Notes on a nanobody designed against a YdhG-like protein

The starting design was a 114-residue nanobody (VHH), modelled against a YdhG-like domain-containing protein from Rhodobacterales. Every structure and binding outcome described here was computed, not measured.

Target sequence: MSDAKTVETDADPRAFVEGVSPSVRAADGLVLLDKFQEWTGWPPRMWGDSIVGFGKYEYNYASGRSGVWPRTGFSPRKANLSIYLMPGVKKYANQLAALGPHKHSVSCLYVTRLARIDLDVLGSIVRASLADMDTIYGPQR

Starting design: DVQLQESGGGLVQAGGSLRLSCAASGSTVSFKIRGWWRQAPGKEREFVARIDDGGSTLLADSVKGRFTISIDSAENTLALQMNRLKPEDTAVYYCFAYADDLYWGQGTQVTVSS

Residues are numbered sequentially along each chain, not by an antibody scheme. The binder sat across two parts of the target. The first was a helix ending in Asp134, Thr135, Ile136 and Tyr137. Binder Ile33, Phe96 and Tyr98 gathered around target Ile136, with Ile33 also reaching Tyr137. Binder Trp37, Leu102 and Trp104 lay against target Thr135, and Trp37 hydrogen-bonded to its backbone. Just beyond the helix, binder Phe47 covered target Gly138 and Pro139.

The second part was a strand from Glu58 to Tyr61, followed by Ala62. Binder Asp52, Asp53 and Gly54 made hydrogen bonds along it, and binder Lys32 rested on target Tyr61. Binder Arg50 bridged the two parts, bonding to the backbones of target Glu58 and Tyr137.

The first change, L58W, was expected to strengthen the complex with the target. The leucine, in CDR2 of the binder, had only grazed target Tyr137 and Arg141, whereas the tryptophan lay against target Glu58. The larger ring probably reached surface that leucine could not cover. This mutant became the parent sequence, the best design so far and the basis for the next change and comparison.

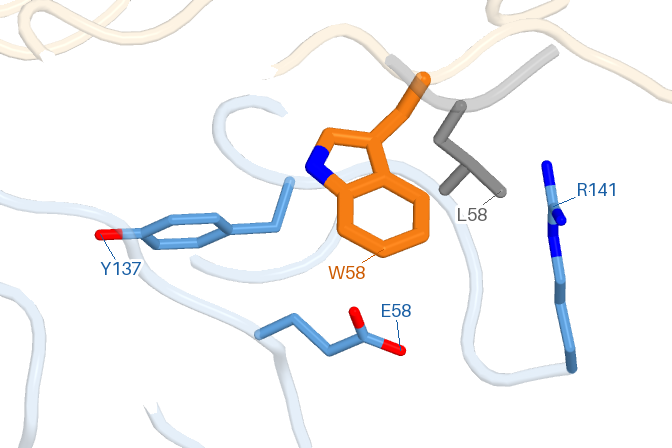
L58W beside target Glu58, Tyr137 and Arg141, with the old side chain in gray, the new one in orange and the target's residues in blue. These views use one predicted model apiece and draw its polar contacts as dashes; the discussion ignores those that don't recur across predictions.

D53F was predicted to make the binder bind more tightly than the parent sequence. The CDR2 aspartate had touched target Ala62 and hydrogen-bonded to its backbone, while the phenylalanine rested on both Tyr61 and Ala62. Binder Asp52 and Gly54 lost hydrogen bonds to target Asn60, and binder Arg45 gained one to target Thr135. Nonpolar contact at the end of the strand may have been worth more than the lost bonds. The change was carried forward.

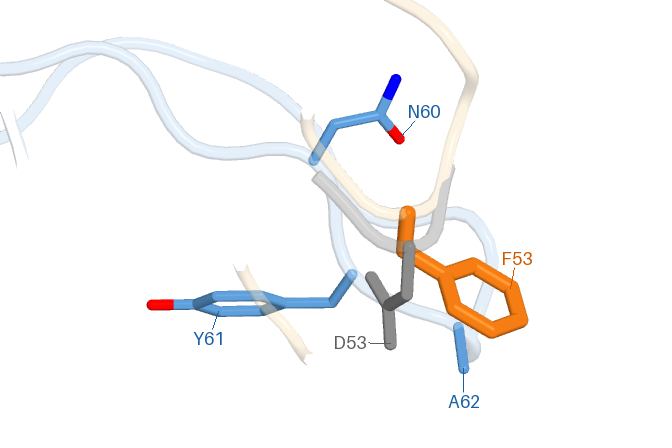
D53F with target Asn60, Tyr61 and Ala62.

Tried F96R; modelled binding dropped sharply. The phenylalanine, in CDR3, had pressed against target Ile136. The mutant could not be placed reliably on the target, so its contacts were unknown. A likely cause was the cost of burying a charge beside a hydrophobic side chain. Phe96 stayed.

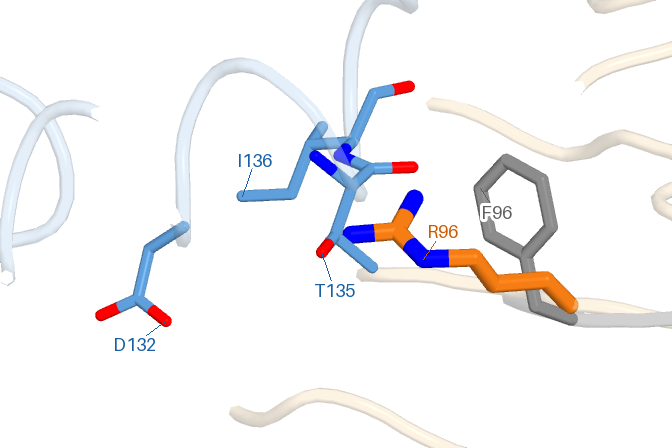
F96R laid onto the earlier design's pose, with target Asp132, Thr135 and Ile136.

Predicted binding after D52N was reduced. In CDR2, the aspartate had sat against target Asn60, but the asparagine only brushed Glu58, Tyr59 and Asn60. Binder Ser56 gained a hydrogen bond to target Glu58, while binder Arg50 lost both its packing and its hydrogen bond with target Tyr137. The amide apparently added no useful contact and may have unsettled its neighbours. The change was dropped.

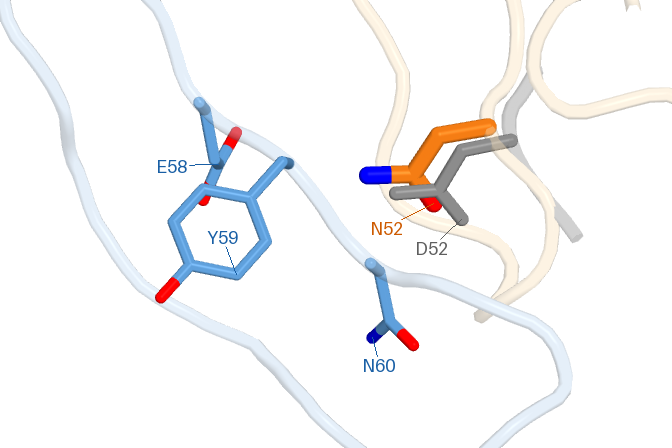
D52N with target Glu58, Tyr59 and Asn60.

Computed engagement of the target by the R50K mutant waned greatly. The CDR2 arginine had lain against target Tyr137 and bonded to its backbone, and with lysine no dependable binding arrangement emerged. Since lysine kept the positive charge, the position probably depended on the reach or flat shape of arginine's guanidinium group. Arg50 was retained.

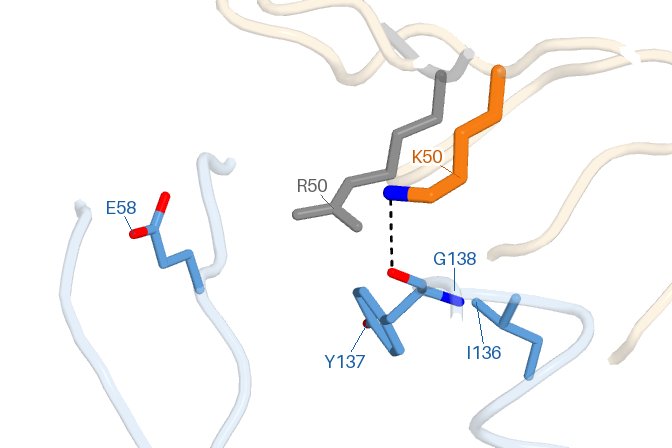
R50K with target Glu58, Ile136, Tyr137 and Gly138.

Y98V was expected to weaken the complex severely. The CDR3 tyrosine had been part of the cluster around target Ile136, and the mutant's position on the target was uncertain. Valine is hydrophobic but short, and it probably could not replace the ring's share of that enclosure. The parent sequence stood.

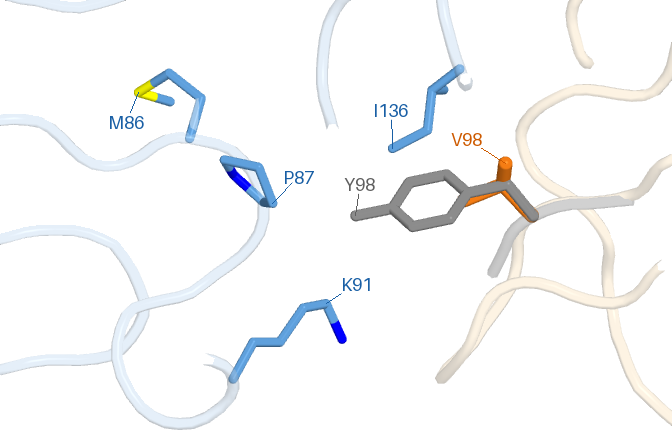
Y98V laid onto the earlier design's pose, with target Met86, Pro87, Lys91 and Ile136.

L102I left the binder less potent at binding than the parent sequence, according to the prediction. The CDR3 leucine had contacted target Thr135, and the isoleucine reached Asp132 and Ile136 as well. Binder Tyr98 gained a hydrogen bond to the backbone of target Pro87, while binder Arg45 lost its bond to Thr135. That loss, or isoleucine's branching near the backbone, may have mattered, but the contacts gave no clear explanation. The change was not kept.

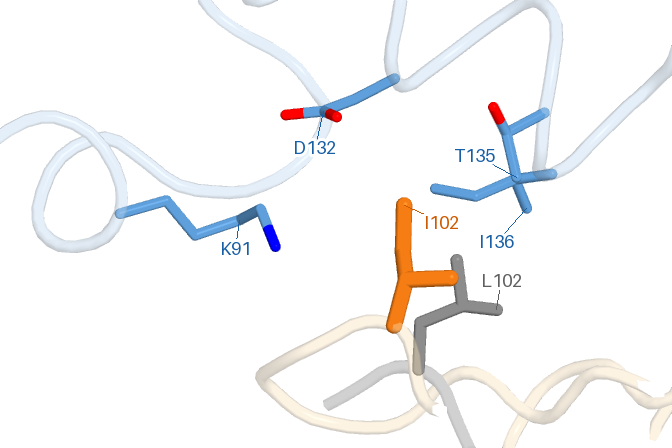
L102I with target Lys91, Asp132, Thr135 and Ile136.

Tried W58N; binding fell steeply, per the model. In the current parent sequence, this CDR2 tryptophan had no consistent target contact, yet the asparagine mutant had no trustworthy placement at all. The contacts did not explain this. With tryptophan ahead of both leucine and asparagine, the position may have needed bulk, either to cover the interface rim or to support nearby binder residues. Trp58 stayed.

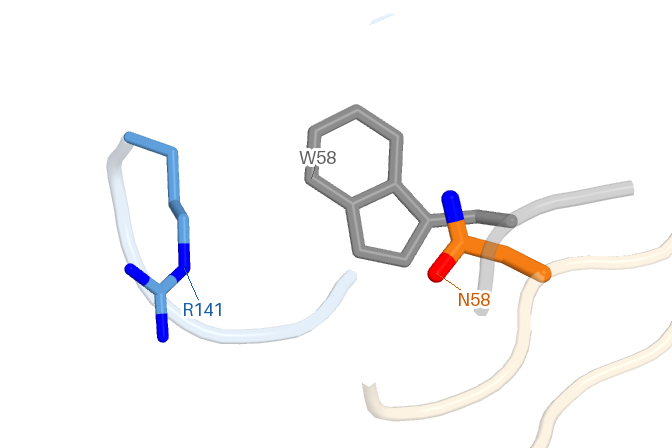
W58N with target Arg141.

Modelled binding after G54W was about the same. The CDR2 glycine had scarcely met target Asn60, whereas the tryptophan spread over Asn60, Tyr61 and Ala62 and hydrogen-bonded to the Tyr61 backbone. The added contact may have been offset by the loss of glycine's backbone freedom in the loop. The parent sequence kept Gly54.

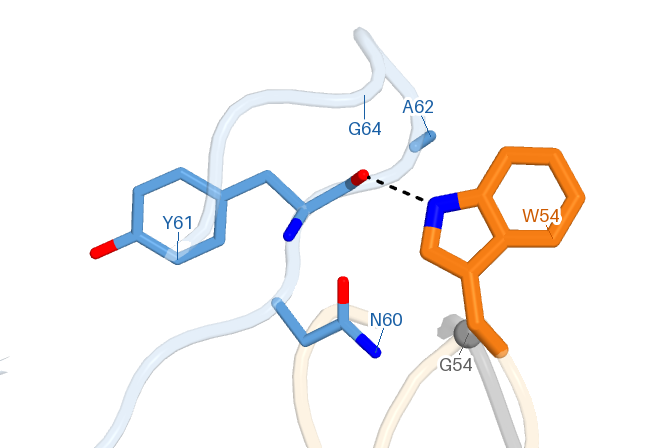
G54W with target Asn60, Tyr61, Ala62 and Gly64.

Predicted engagement of the target by the I33V mutant intensified. This CDR1 residue sat against target Ile136 and Tyr137 both before and after, so the contacts did not account for the gain. Valine is one carbon smaller and may have fitted a crowded spot more comfortably while staying hydrophobic. The change joined L58W and D53F in the parent sequence.

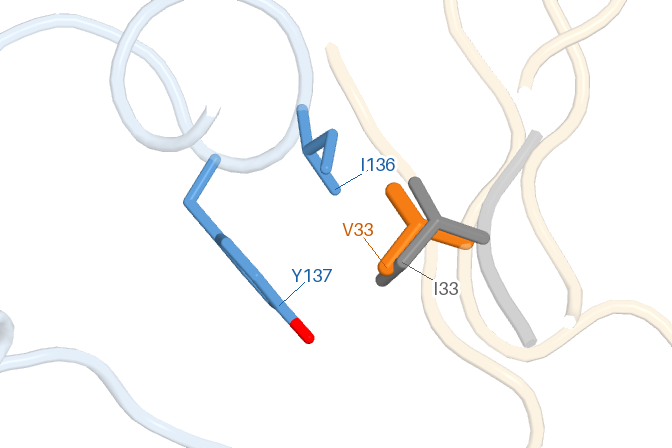
I33V with target Ile136 and Tyr137.

D52I was expected to strengthen the complex. The CDR2 aspartate had touched and hydrogen-bonded to target Asn60, while the isoleucine lay along Glu58, Tyr59 and Asn60. Binder Phe53 gained packing and a backbone hydrogen bond with Asn60, and binder Ser56 bonded to Glu58, although binder Arg50 lost its bond to the backbone of target Tyr137. Since asparagine had also removed the charge and fared worse, the benefit probably came from nonpolar packing along the strand. The change was carried forward.

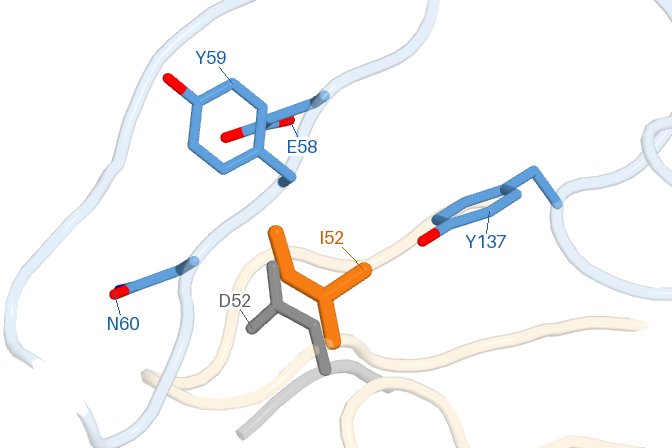
D52I with target Glu58, Tyr59, Asn60 and Tyr137.

Y98H was predicted to yield a weaker binder than the new parent sequence. In CDR3, histidine still met target Ile136 as tyrosine had, so no lost contact explained the decline. Its smaller, more polar ring was plausibly a poorer cover for the isoleucine. The change was discarded.

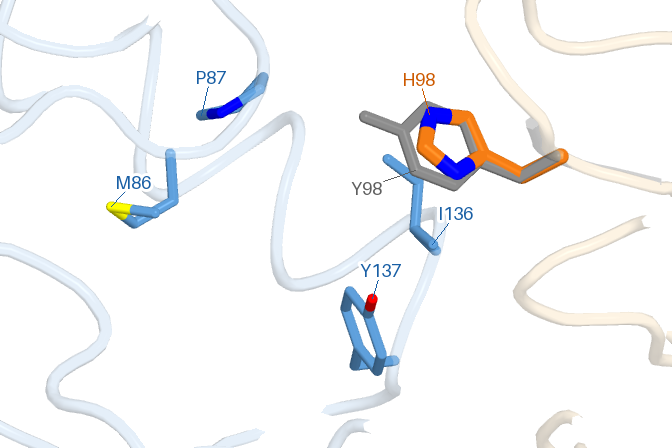
Y98H with target Met86, Pro87, Ile136 and Tyr137.

Tried Y98Q; computed binding dropped. Glutamine also preserved the contact with target Ile136, but with a flexible polar chain in place of a ring. Together with valine and histidine, this suggested that the position needed a large aromatic face. Tyr98 remained.

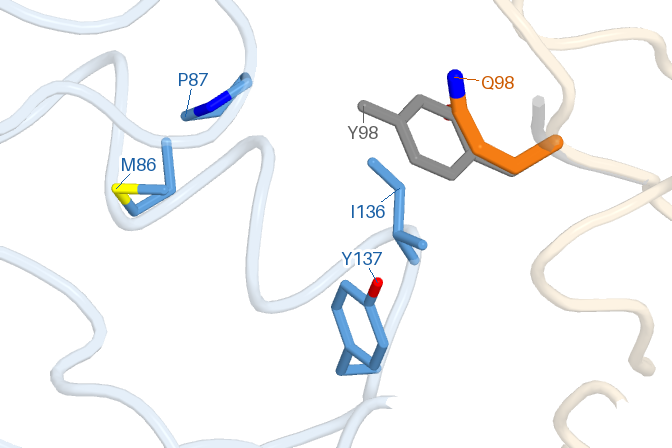
Y98Q with target Met86, Pro87, Ile136 and Tyr137.

Predicted binding after R50L was greatly reduced. Leucine kept this CDR2 position's contact with target Tyr137, but the surroundings shifted. Binder Phe47 came off Tyr137, binder Trp58 settled on Tyr137 and Gly138, and binder Trp37 reached target Asp134. These exchanges did not readily explain so large a loss. The parent sequence already lacked arginine's hydrogen bond to Tyr137, so the results for lysine and leucine pointed more toward its length and flat, charged tip. Arg50 stayed.

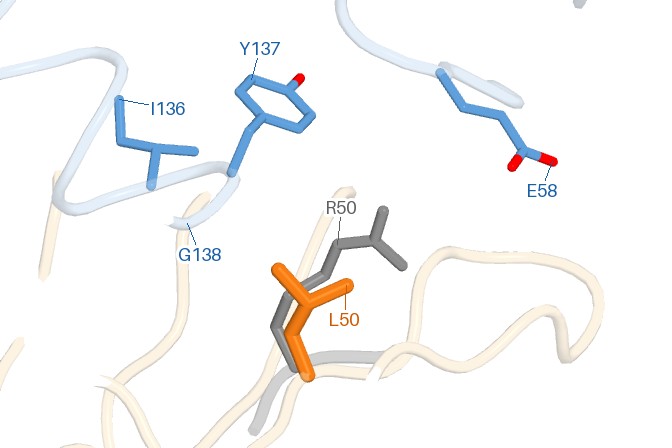
R50L with target Glu58, Ile136, Tyr137 and Gly138.

Modelled engagement of the target by the L102A mutant waned. The CDR3 leucine had only skimmed target Thr135 and Ile136 in this parent sequence, and alanine made no lasting contact. Binder Arg50 regained its bond to the backbone of target Tyr137 and binder Phe96 reached Thr135, while binder Phe47 lost contact with Tyr137. As isoleucine had also fared worse, leucine's particular shape may have helped to close this edge of the interface. Leu102 was kept.

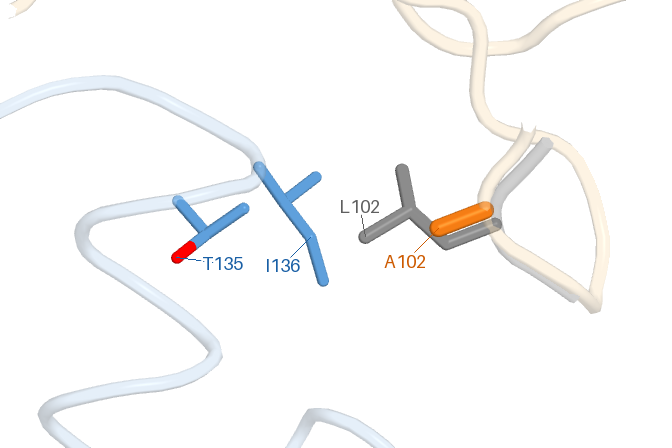
L102A with target Thr135 and Ile136.

I52P was expected to weaken the complex drastically. The isoleucine had run along target Glu58, Tyr59 and Asn60, but the proline mutant gave no reliable complex. Proline restricts the backbone and lacks an amide hydrogen, so it may have distorted the part of CDR2 facing the strand. The change was rejected.

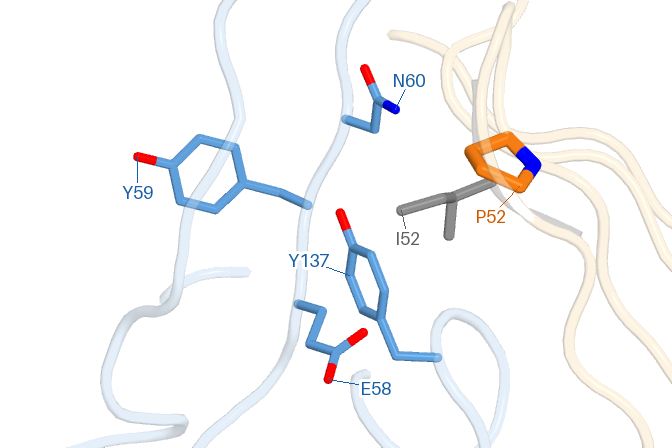
I52P with target Glu58, Tyr59, Asn60 and Tyr137.

The best design overall carried I33V, D52I, D53F and L58W. It was predicted to bind far better than the starting design, and its interface was modelled with confidence.

Final design: DVQLQESGGGLVQAGGSLRLSCAASGSTVSFKVRGWWRQAPGKEREFVARIIFGGSTWLADSVKGRFTISIDSAENTLALQMNRLKPEDTAVYYCFAYADDLYWGQGTQVTVSS

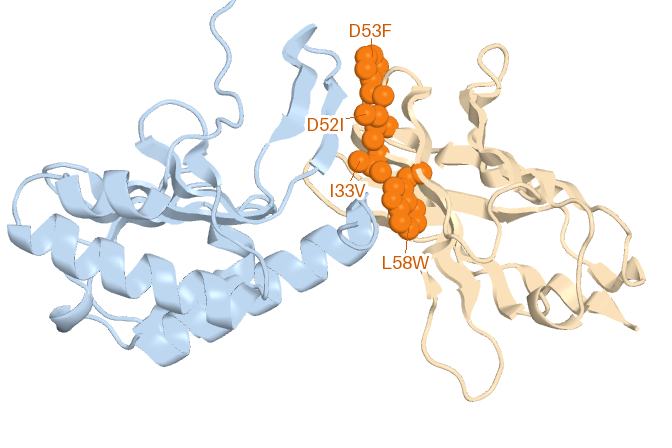
The whole final complex, with the target in pale blue, the binder in pale orange and the side chains that differ from the start as orange spheres.

On the target helix, the predictions favored a close hydrophobic fit around Ile136, with a small valine at binder position 33 and large aromatic rings at 96 and 98. Binder Trp37, Arg45 and Trp104 held target Thr135, and binder Phe47 covered Tyr137 to Pro139, though these framework positions were never varied. Arginine was preferred at binder position 50, against target Tyr137, and leucine at 102.

Along the target strand, the predictions favored nonpolar side chains over the original aspartates: isoleucine at binder position 52 and phenylalanine at 53, accompanied by hydrogen bonds to target Asn60 and Glu58. Tryptophan was preferred at binder position 58. In the final model it lay on target Pro139 and Arg141, and that arginine also formed a salt bridge with binder Asp61.

In the binder, the predictions argued against a positive charge at 96, smaller side chains at 98, lysine or leucine at 50, asparagine or proline at 52, asparagine at 58, and isoleucine or alanine at 102. Extra bulk at 54 brought no clear gain. The shape and chemistry of each side chain appeared to matter more to this target than how many residues it touched.